Binding a helical patch on a peptidylprolyl isomerase

A surface that mixes exposed leucines with charged side chains poses an awkward chemical problem: a binder must cover the greasy parts without stranding the neighbouring charges away from water. Here that surface is a mostly helical, largely acidic patch on a peptidylprolyl isomerase from Oceanospirillaceae, and the binder is a nanobody. All structures and binding effects are computed predictions rather than measurements.

Target sequence: MSTIALHHILVKSPLLAEDILRELQLGAEFGDLAAEYSACPSARQQGFAGYHDTDNLPTALVQAIFGQGEQAIAGPYQGPVRTQFGYHIVRSADQVPRPMLFDEQAG

Starting nanobody: QLQLVESGGGLVQAGGSMRLSCAASGTLIYNRMGWHRQAPGKQRELVAKIFLRRTEYDDSVKGRFTISRDNTKNTVYLQMNSLKVEDTAVYYCAAIDYRENDAEYWGQGTQVTVSS

Backbone model:
Amino acid sequence: MSTIALHHILVKSPLLAEDILRELQLGAEFGDLAAEYSACPSARQQGFAGYHDTDNLPTALVQAIFGQGEQAIAGPYQGPVRTQFGYHIVRSADQVPRPMLFDEQAG
Amino acid sequence: QLQLVESGGGLVQAGGSMRLSCAASGTLIYNRMGWHRQAPGKQRELVAKIFLRRTEYDDSVKGRFTISRDNTKNTVYLQMNSLKVEDTAVYYCAAIDYRENDAEYWGQGTQVTVSS
């Protein structure tokens, strides 16, 4: 039960997801690719889809954001992650420490 | 349904240059585009592809061929320089449409003949 910043590129083509991931491995800017190809409205914010309670996100997406390395490609980007919305390429989020988040809510 | 029409083929002397064009019936921004060729008695092989912000080439044509795209004209080009007899083939334009479940589309081909 935590809040995370979601950065993702959402596409409906698995081939496009793989092509985008290849571009990221080669140093392309995530925000630029999101703006050009993502089907999510967050494309207008270069892939930043706001802050989400992890309980409100698909499990596979949360696992990719926090379980880095299993689908690892290069650097902080992982994918494709399949959900009911399509294929996601996600950036690992900075963890929000539980004590700090709890203190802000209690406070 | 995306339609592709190649043009620009013909006869050229070895060492010469030629530009092929592939006109598409729709927008190309969401497509992986490529040129393939098939020499007599041989299998069709990828020559060059262009997708997203990248181009990739078969080793046999690197430094001699350049693929490019004009999205405002819905056209893909193959500039072929320093042509060799080995480049003689039918050249096909191909597309994979990311928005149409990665459907493949092919042109009918244009003959390129390189004479010595």
């Amino acid at each position: 039960m935590s809040t995370i910043a979601l950065h993702h590129i959402l596409v409906k083509s698995p081939l496009l997801a793989e092509d985008i991931l290849r571009e990221l491995q080669l140093g392309a800017e995530f925000g630029d690719l999101a703006a050009e190809y993502s089907a999510c409205p967050s494309a207008r914010q270069q892939g930043f889809a706001g802050y989400h309670d992890t309980d409100n996100l698909p499990t596979a997406l949360v696992q990719a954001i926090f379980g880095q390395g299993e689908q690892a490609i290069a650097g902080p980007y992982q994918g494709p992650v399949r959900t009911q919305f399509g294929y996601h390429i996600v950036r690992s989020a900075d963890q929000v420490p539980r004590p700090m988040l709890f203190d802000e809510q209690a406070g | 349904q995306l339609q592709l029409v190649e043009s620009g083929g013909g006869l050229v002397q070895a060492g010469g240059s030629m530009r092929l064009s592939c006109a598409a019936s729709g927008t190309l921004i969401y497509n992986r585009m490529g040129w393939h060729r098939q020499a007599p008695g041989k299998q069709r092989e990828l020559v060059a592809k262009i997708f997203l912000r990248r181009t990739e080439y078969d080793d046999s044509v690197k430094g001699r061929f350049t693929i490019s795209r004009d999205n405002t004209k819905n056209t893909v080009y193959l500039q072929m320089n320093s042509l060799k007899v080995e480049d003689t083939a039918v050249y096909y334009c191909a597309a994979i449409d990311y928005r149409e479940n990665d459907a493949e589309y092919w042109g009918q081909g244009t003959q390129v003949t390189v004479s010595s």

Residues are numbered sequentially along each chain, not by an antibody convention. In the nanobody's CDR1 loop, Tyr30 rests against target Tyr37 and Arg32 pairs with target Asp19. CDR2 places Phe51 and Leu52 near target Asp19, while its Arg53, Arg54 and Glu56 form salt bridges. In CDR3, Ile96, Tyr98 and Asp102 gather around target Leu15. Each round alters the best design so far, called the reference, and its substitutions carry forward only if they improve on it.

What would you expect R54I+I96F to do to binding? Probably weaken it. Binder Arg54 forms a salt bridge with target Glu23 and touches Leu26, while binder Ile96 lies against target Leu15. Isoleucine cannot keep that charge pair, but the variant has no reliable modelled position, and either substitution could be responsible.

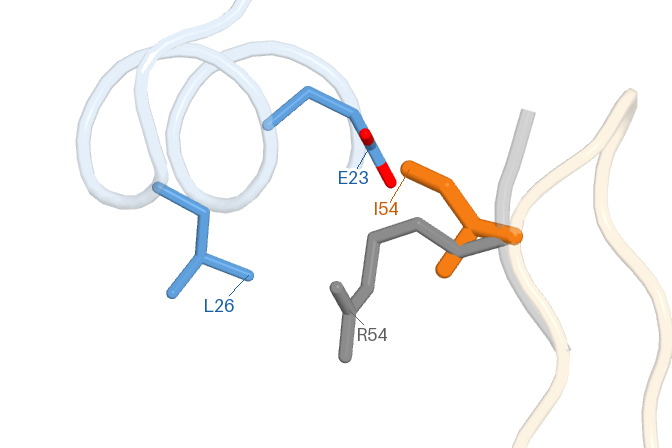
R54I is overlaid on the reference pose near target Glu23 and Leu26, with the old side chain gray, the new one orange and target residues blue. Here and below, any dashes link polar atoms that lie close in one sampled model; only those that persist from model to model count as bonds in the text.

Does Y98H+D102I damage the interface? Yes, predicted binding suffers greatly. Binder Tyr98 covers target Ser13, Leu15 and Leu16 and hydrogen-bonds to Asp19, while binder Asp102 hydrogen-bonds to target Ser13 and touches Leu15. The new contacts are uncertain, but histidine offers a smaller, more polar ring, and an isoleucine side chain cannot hydrogen-bond.

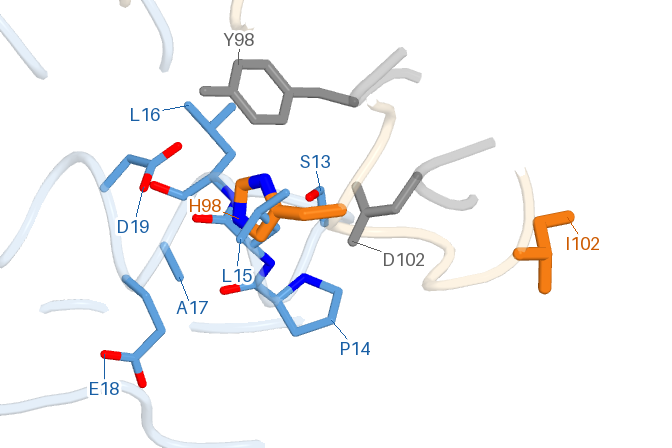
Y98H+D102I is overlaid on the reference pose beside target Ser13 through Asp19.

Is R32F+D102V a stronger binder than the reference? No, it is predicted to be far weaker. Binder Arg32 lies along target Leu15 and pairs with Asp19. The hydrophobic replacements can supply neither that salt bridge nor the bond from binder Asp102 to target Ser13, a plausible cost, although the variant cannot be placed with confidence.

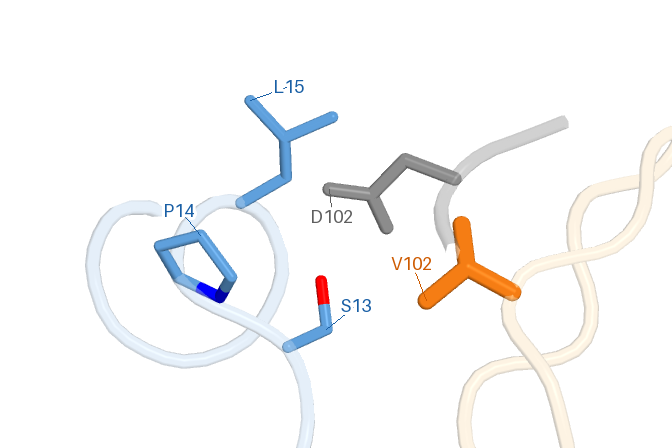
D102V is shown with target Ser13, Pro14 and Leu15.

What, if anything, should D102S alone do to binding? Probably weaken it sharply. This round isolates binder Asp102, with its contacts to target Ser13 and Leu15. Serine's placement is unresolved, but since it too can hydrogen-bond, the result suggests that aspartate's charge or reach matters beyond simple polarity.

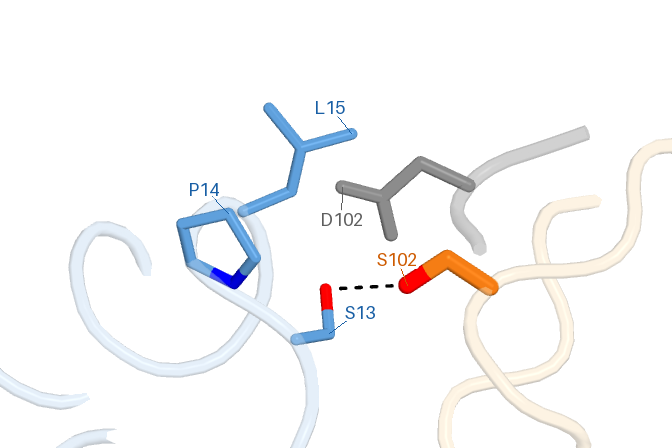
D102S is shown beside target Ser13, Pro14 and Leu15.

Can you tell whether I29P+R53S harms the interface? Yes, binding is expected to suffer. Binder Ile29 only grazes target Glu36 and Tyr37, whereas binder Arg53 forms a salt bridge with that glutamate. Serine removes the charge and proline may constrain CDR1, but no dependable structure distinguishes these explanations.

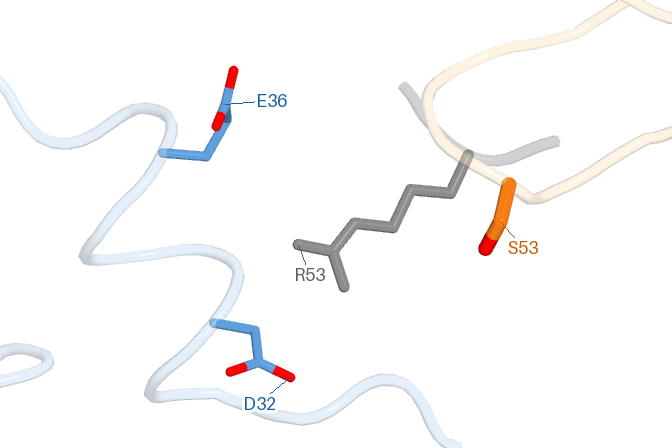
R53S is shown with target Asp32 and Glu36.

Does the Y98F variant bind more strongly than the reference? Yes, it is predicted to, and it becomes the new reference. Without its hydroxyl, the ring loses the hydrogen bond to target Asp19 but stays against Leu15 and Leu16, which suit a nonpolar partner. Elsewhere, binder Arg32 gains a salt bridge to target Glu18, and binder Tyr30 and the Ile29 backbone gain hydrogen bonds to target Glu36 and Tyr37 respectively. Binder Leu52 leaves target Leu16, Asp19 and Ile20. The benefit may therefore come from the whole interface settling differently.

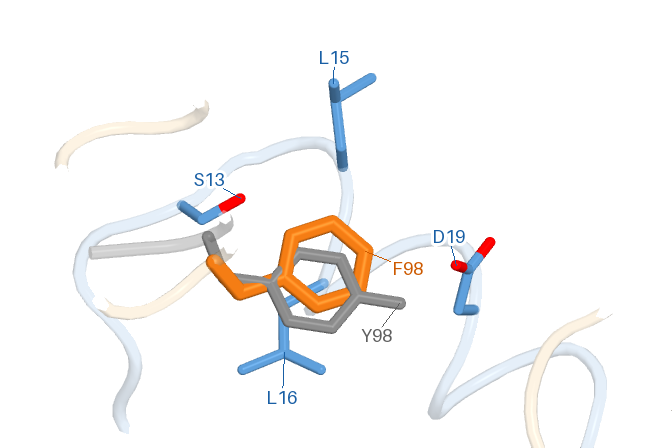
Y98F is shown with target Ser13, Leu15, Leu16 and Asp19.

How would you expect R54W+I96W to affect binding? It probably strengthens it greatly, and both substitutions join Y98F in the reference. Before the change, binder Arg54 touches target Leu26 and Arg22, bringing two positive charges close together. Trp54 instead lies against target Asp19 and Arg22 and keeps a backbone hydrogen bond to Glu23. Replacing repulsion with a broad aromatic face, a good partner for arginine, plausibly helps. Binder Trp96 touches target Leu15 as isoleucine does, and this round cannot divide the credit.

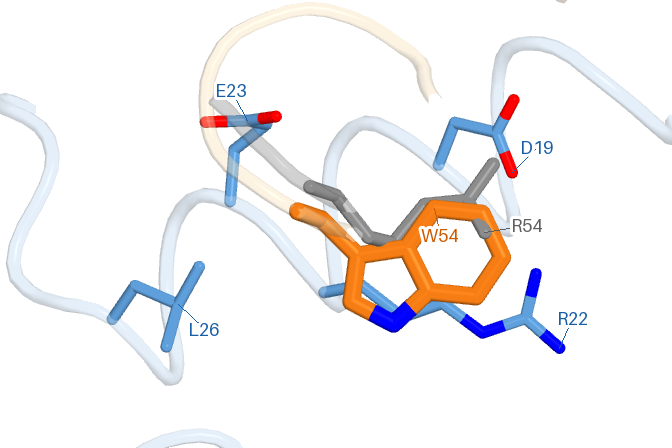
R54W is shown with target Asp19, Arg22, Glu23 and Leu26.

Does R32Y+W54R damage the interface? Yes, modelled binding suffers badly. Binder Arg32 pairs with both Glu18 and Asp19 of the target, which neutral tyrosine cannot do, and arginine at binder position 54 may restore the repulsion with target Arg22. Both explanations are inferences, since the variant has no trustworthy pose.

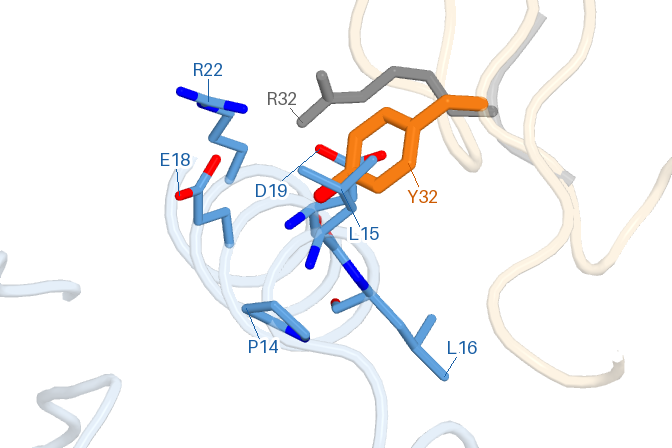
R32Y is overlaid on the reference pose near target Leu15, Glu18, Asp19 and Arg22.

Is R32Y+L52D a stronger binder than the reference? No, it is computed to be much weaker. Binder Arg32 again gives up its charge, and binder Leu52, which touches target Glu23 and bonds to it through the backbone, becomes an acid. The new geometry is uncertain, but making the binder more negative opposite acidic residues is likely unfavorable.

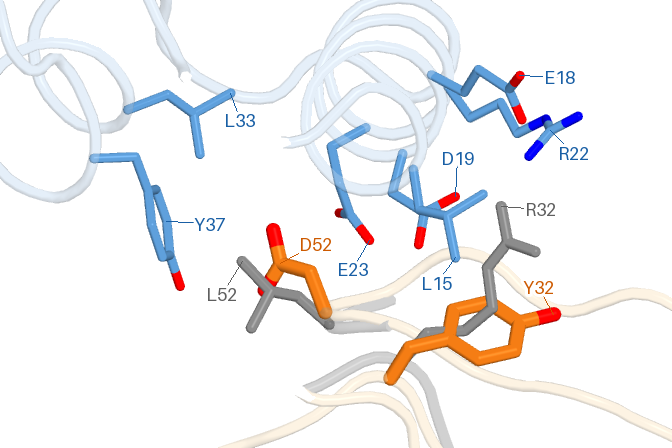
R32Y+L52D is overlaid on the reference pose near target Glu18, Asp19, Arg22 and Glu23.

What would D102G do to the strength of binding? Probably reduce it greatly. Glycine makes no lasting target contact, whereas binder Asp102 holds target Ser13 and Leu15. The losses spread: binder Arg32 lets go of target Leu15 and Glu18, and binder Tyr30 loses its bond to target Glu36. The aspartate thus appears to help position neighbouring parts of the interface.

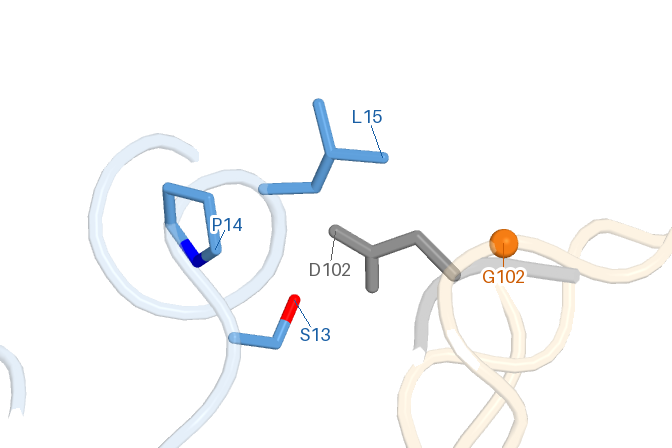
D102G is shown with target Ser13, Pro14 and Leu15.

Would Y30F+D102T harm the interface? Yes, predicted binding falls steeply. Binder Phe30 stays against target Tyr37 but lacks tyrosine's hydrogen bond to Glu36. Binder Thr102 loses the bond to target Ser13 and only brushes Leu15. Binder Arg32 again loses target Leu15 and Glu18, and binder Trp54 trades target Asp19 for Leu26. The resemblance to D102G points toward position 102, without proving it.

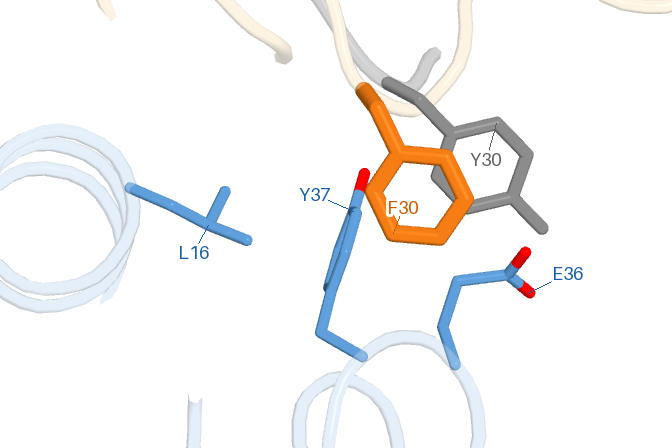
Y30F is shown with target Leu16, Glu36 and Tyr37.

Does F98T+D102S bind more strongly than the reference? No, it is expected to bind far more weakly. Binder Phe98 spans target Ser13, Leu15 and Leu16, but the smaller threonine reaches only Leu16, and binder Ser102 finds no stable partner. Binder Arg32 and Trp96 also come away from target Leu15, suggesting that the cluster around this leucine unravels.

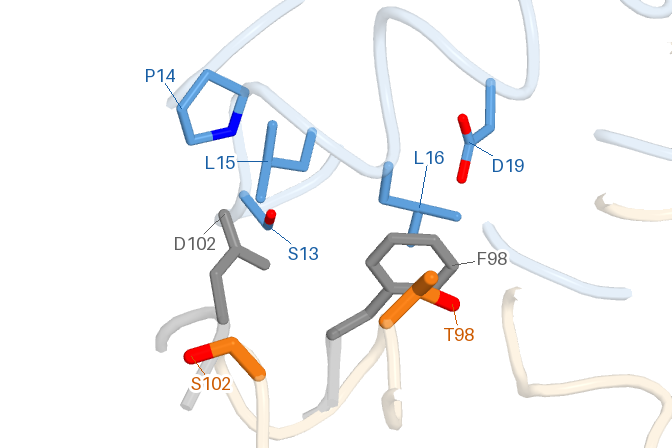
F98T+D102S is shown with target Ser13, Leu15, Leu16 and Asp19.

What would you expect Y30M to do to binding? Probably next to nothing, so the reference keeps Tyr30. Methionine loses the hydrogen bond to target Glu36 but still rests on Tyr37. Binder Ile29 and Trp54 gain packing against target Tyr37 and Leu26 respectively, and binder Asp102 gains a hydrogen bond to the target's Leu15 backbone. The lost bond seems either dispensable or offset by these gains.

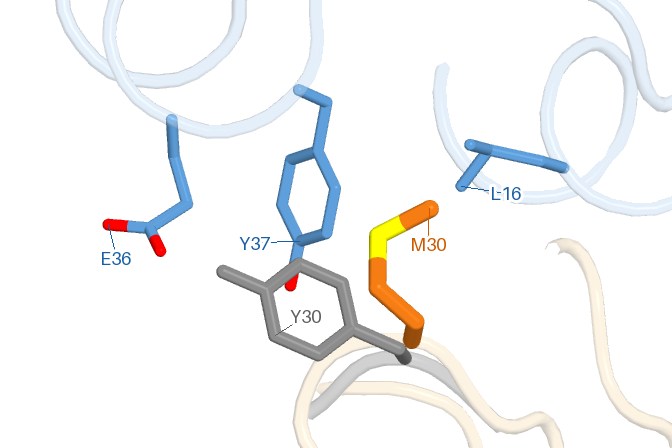
Y30M is shown with target Leu16, Glu36 and Tyr37.

Does W54R+F98Y damage the interface? Yes, computed binding suffers severely. Binder Arg54 leaves the tryptophan's place on target Asp19 and Arg22 for a salt bridge with Glu23 and contact with Leu26, while binder Tyr98 regains its bond to target Asp19. Meanwhile, binder Ile29 and Tyr30 lose their hydrogen bonds, and binder Phe51 exchanges target Leu16 for Arg22. Attractive polar contacts can evidently accompany a less favorable overall fit.

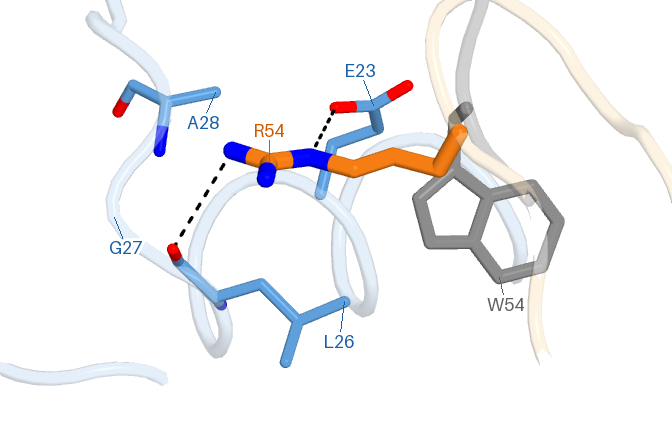
W54R is shown near target Glu23 and Leu26, with the reference binder overlaid on the variant's pose.

Is F51H+L52V a stronger binder than the reference? No, it is predicted to be far weaker. Binder Phe51 reaches across target Leu16, Asp19, Glu23 and Tyr37, with binder Leu52 alongside at target Glu23. A more polar ring and a shorter neighbour may fill this space poorly, though their contacts cannot be assigned reliably.

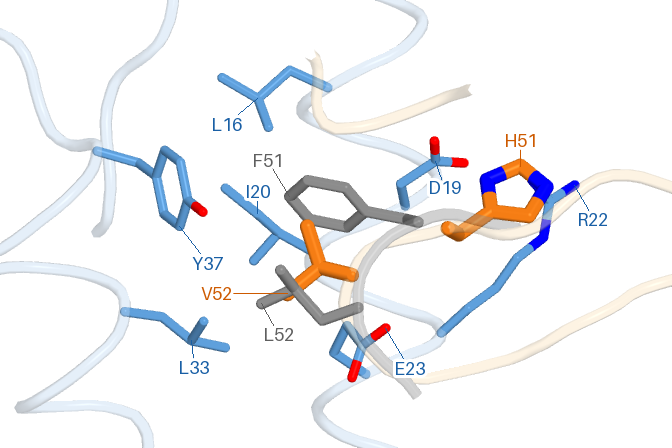
F51H+L52V is overlaid on the reference pose near target Leu16, Asp19, Glu23 and Tyr37.

What should W54R by itself do to binding? Probably weaken it greatly. This isolates binder Trp54, showing that Trp96 does not sustain the predicted gain without it. The arginine's position is unresolved, but losing the ring against target Asp19 and Arg22 and returning a positive charge near the latter are plausible causes.

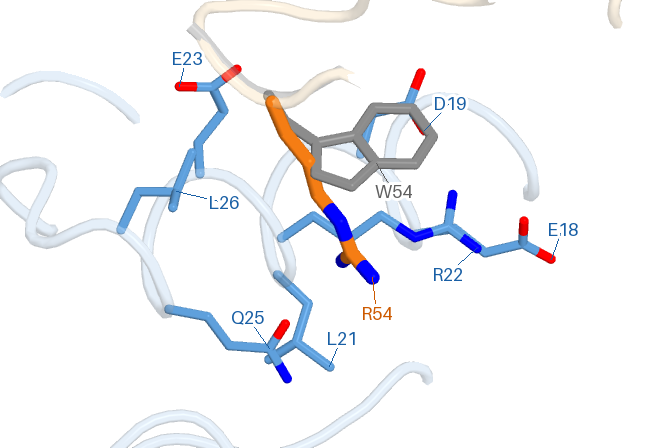
W54R is overlaid on the reference pose near target Asp19, Arg22, Glu23 and Leu26.

Can you tell whether L52P+F98L harms the interface? Yes, binding is expected to suffer heavily. Proline may distort the backbone through which binder Leu52 bonds to target Glu23, and leucine may cover target Ser13, Leu15 and Leu16 less fully than binder Phe98. No credible pose emerges, and neither substitution can be singled out.

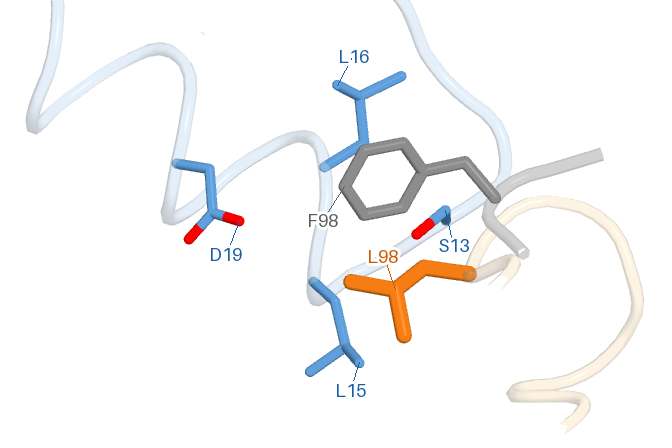
F98L is overlaid on the reference pose near target Ser13, Leu15, Leu16 and Asp19.

The best design overall carries R54W+I96W+Y98F. Its interface is modelled with confidence, and it is predicted to bind far better than the starting nanobody.

Final sequence: QLQLVESGGGLVQAGGSMRLSCAASGTLIYNRMGWHRQAPGKQRELVAKIFLRWTEYDDSVKGRFTISRDNTKNTVYLQMNSLKVEDTAVYYCAAWDFRENDAEYWGQGTQVTVSS

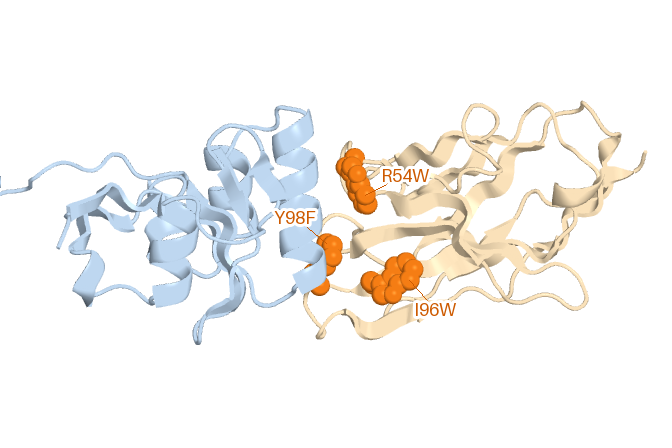
The whole final complex shows the target in pale blue and the binder in pale orange, with the side chains of R54W+I96W+Y98F as orange spheres.

The predictions favor a binder that combines aromatic cover with a few well-placed charges. The clearest preferences, each isolated by a single substitution, are phenylalanine over tyrosine at position 98 against target Leu15 and Leu16, tryptophan over arginine at 54 against target Asp19 and Arg22, and aspartate at 102 beside target Ser13. Paired substitutions suggest, less firmly, keeping binder Arg32 for target Glu18 and Asp19, and binder Phe51 and Leu52 for the surface around target Glu23. Binder Trp96 fits against target Leu15, though its own contribution is unknown, and position 30 accepts tyrosine or methionine against target Tyr37. The predictions argue against neutral replacements for binder Asp102, a positive charge at 54 beside target Arg22 and, more tentatively, smaller side chains at 51 and 98 or an acid or proline at 52.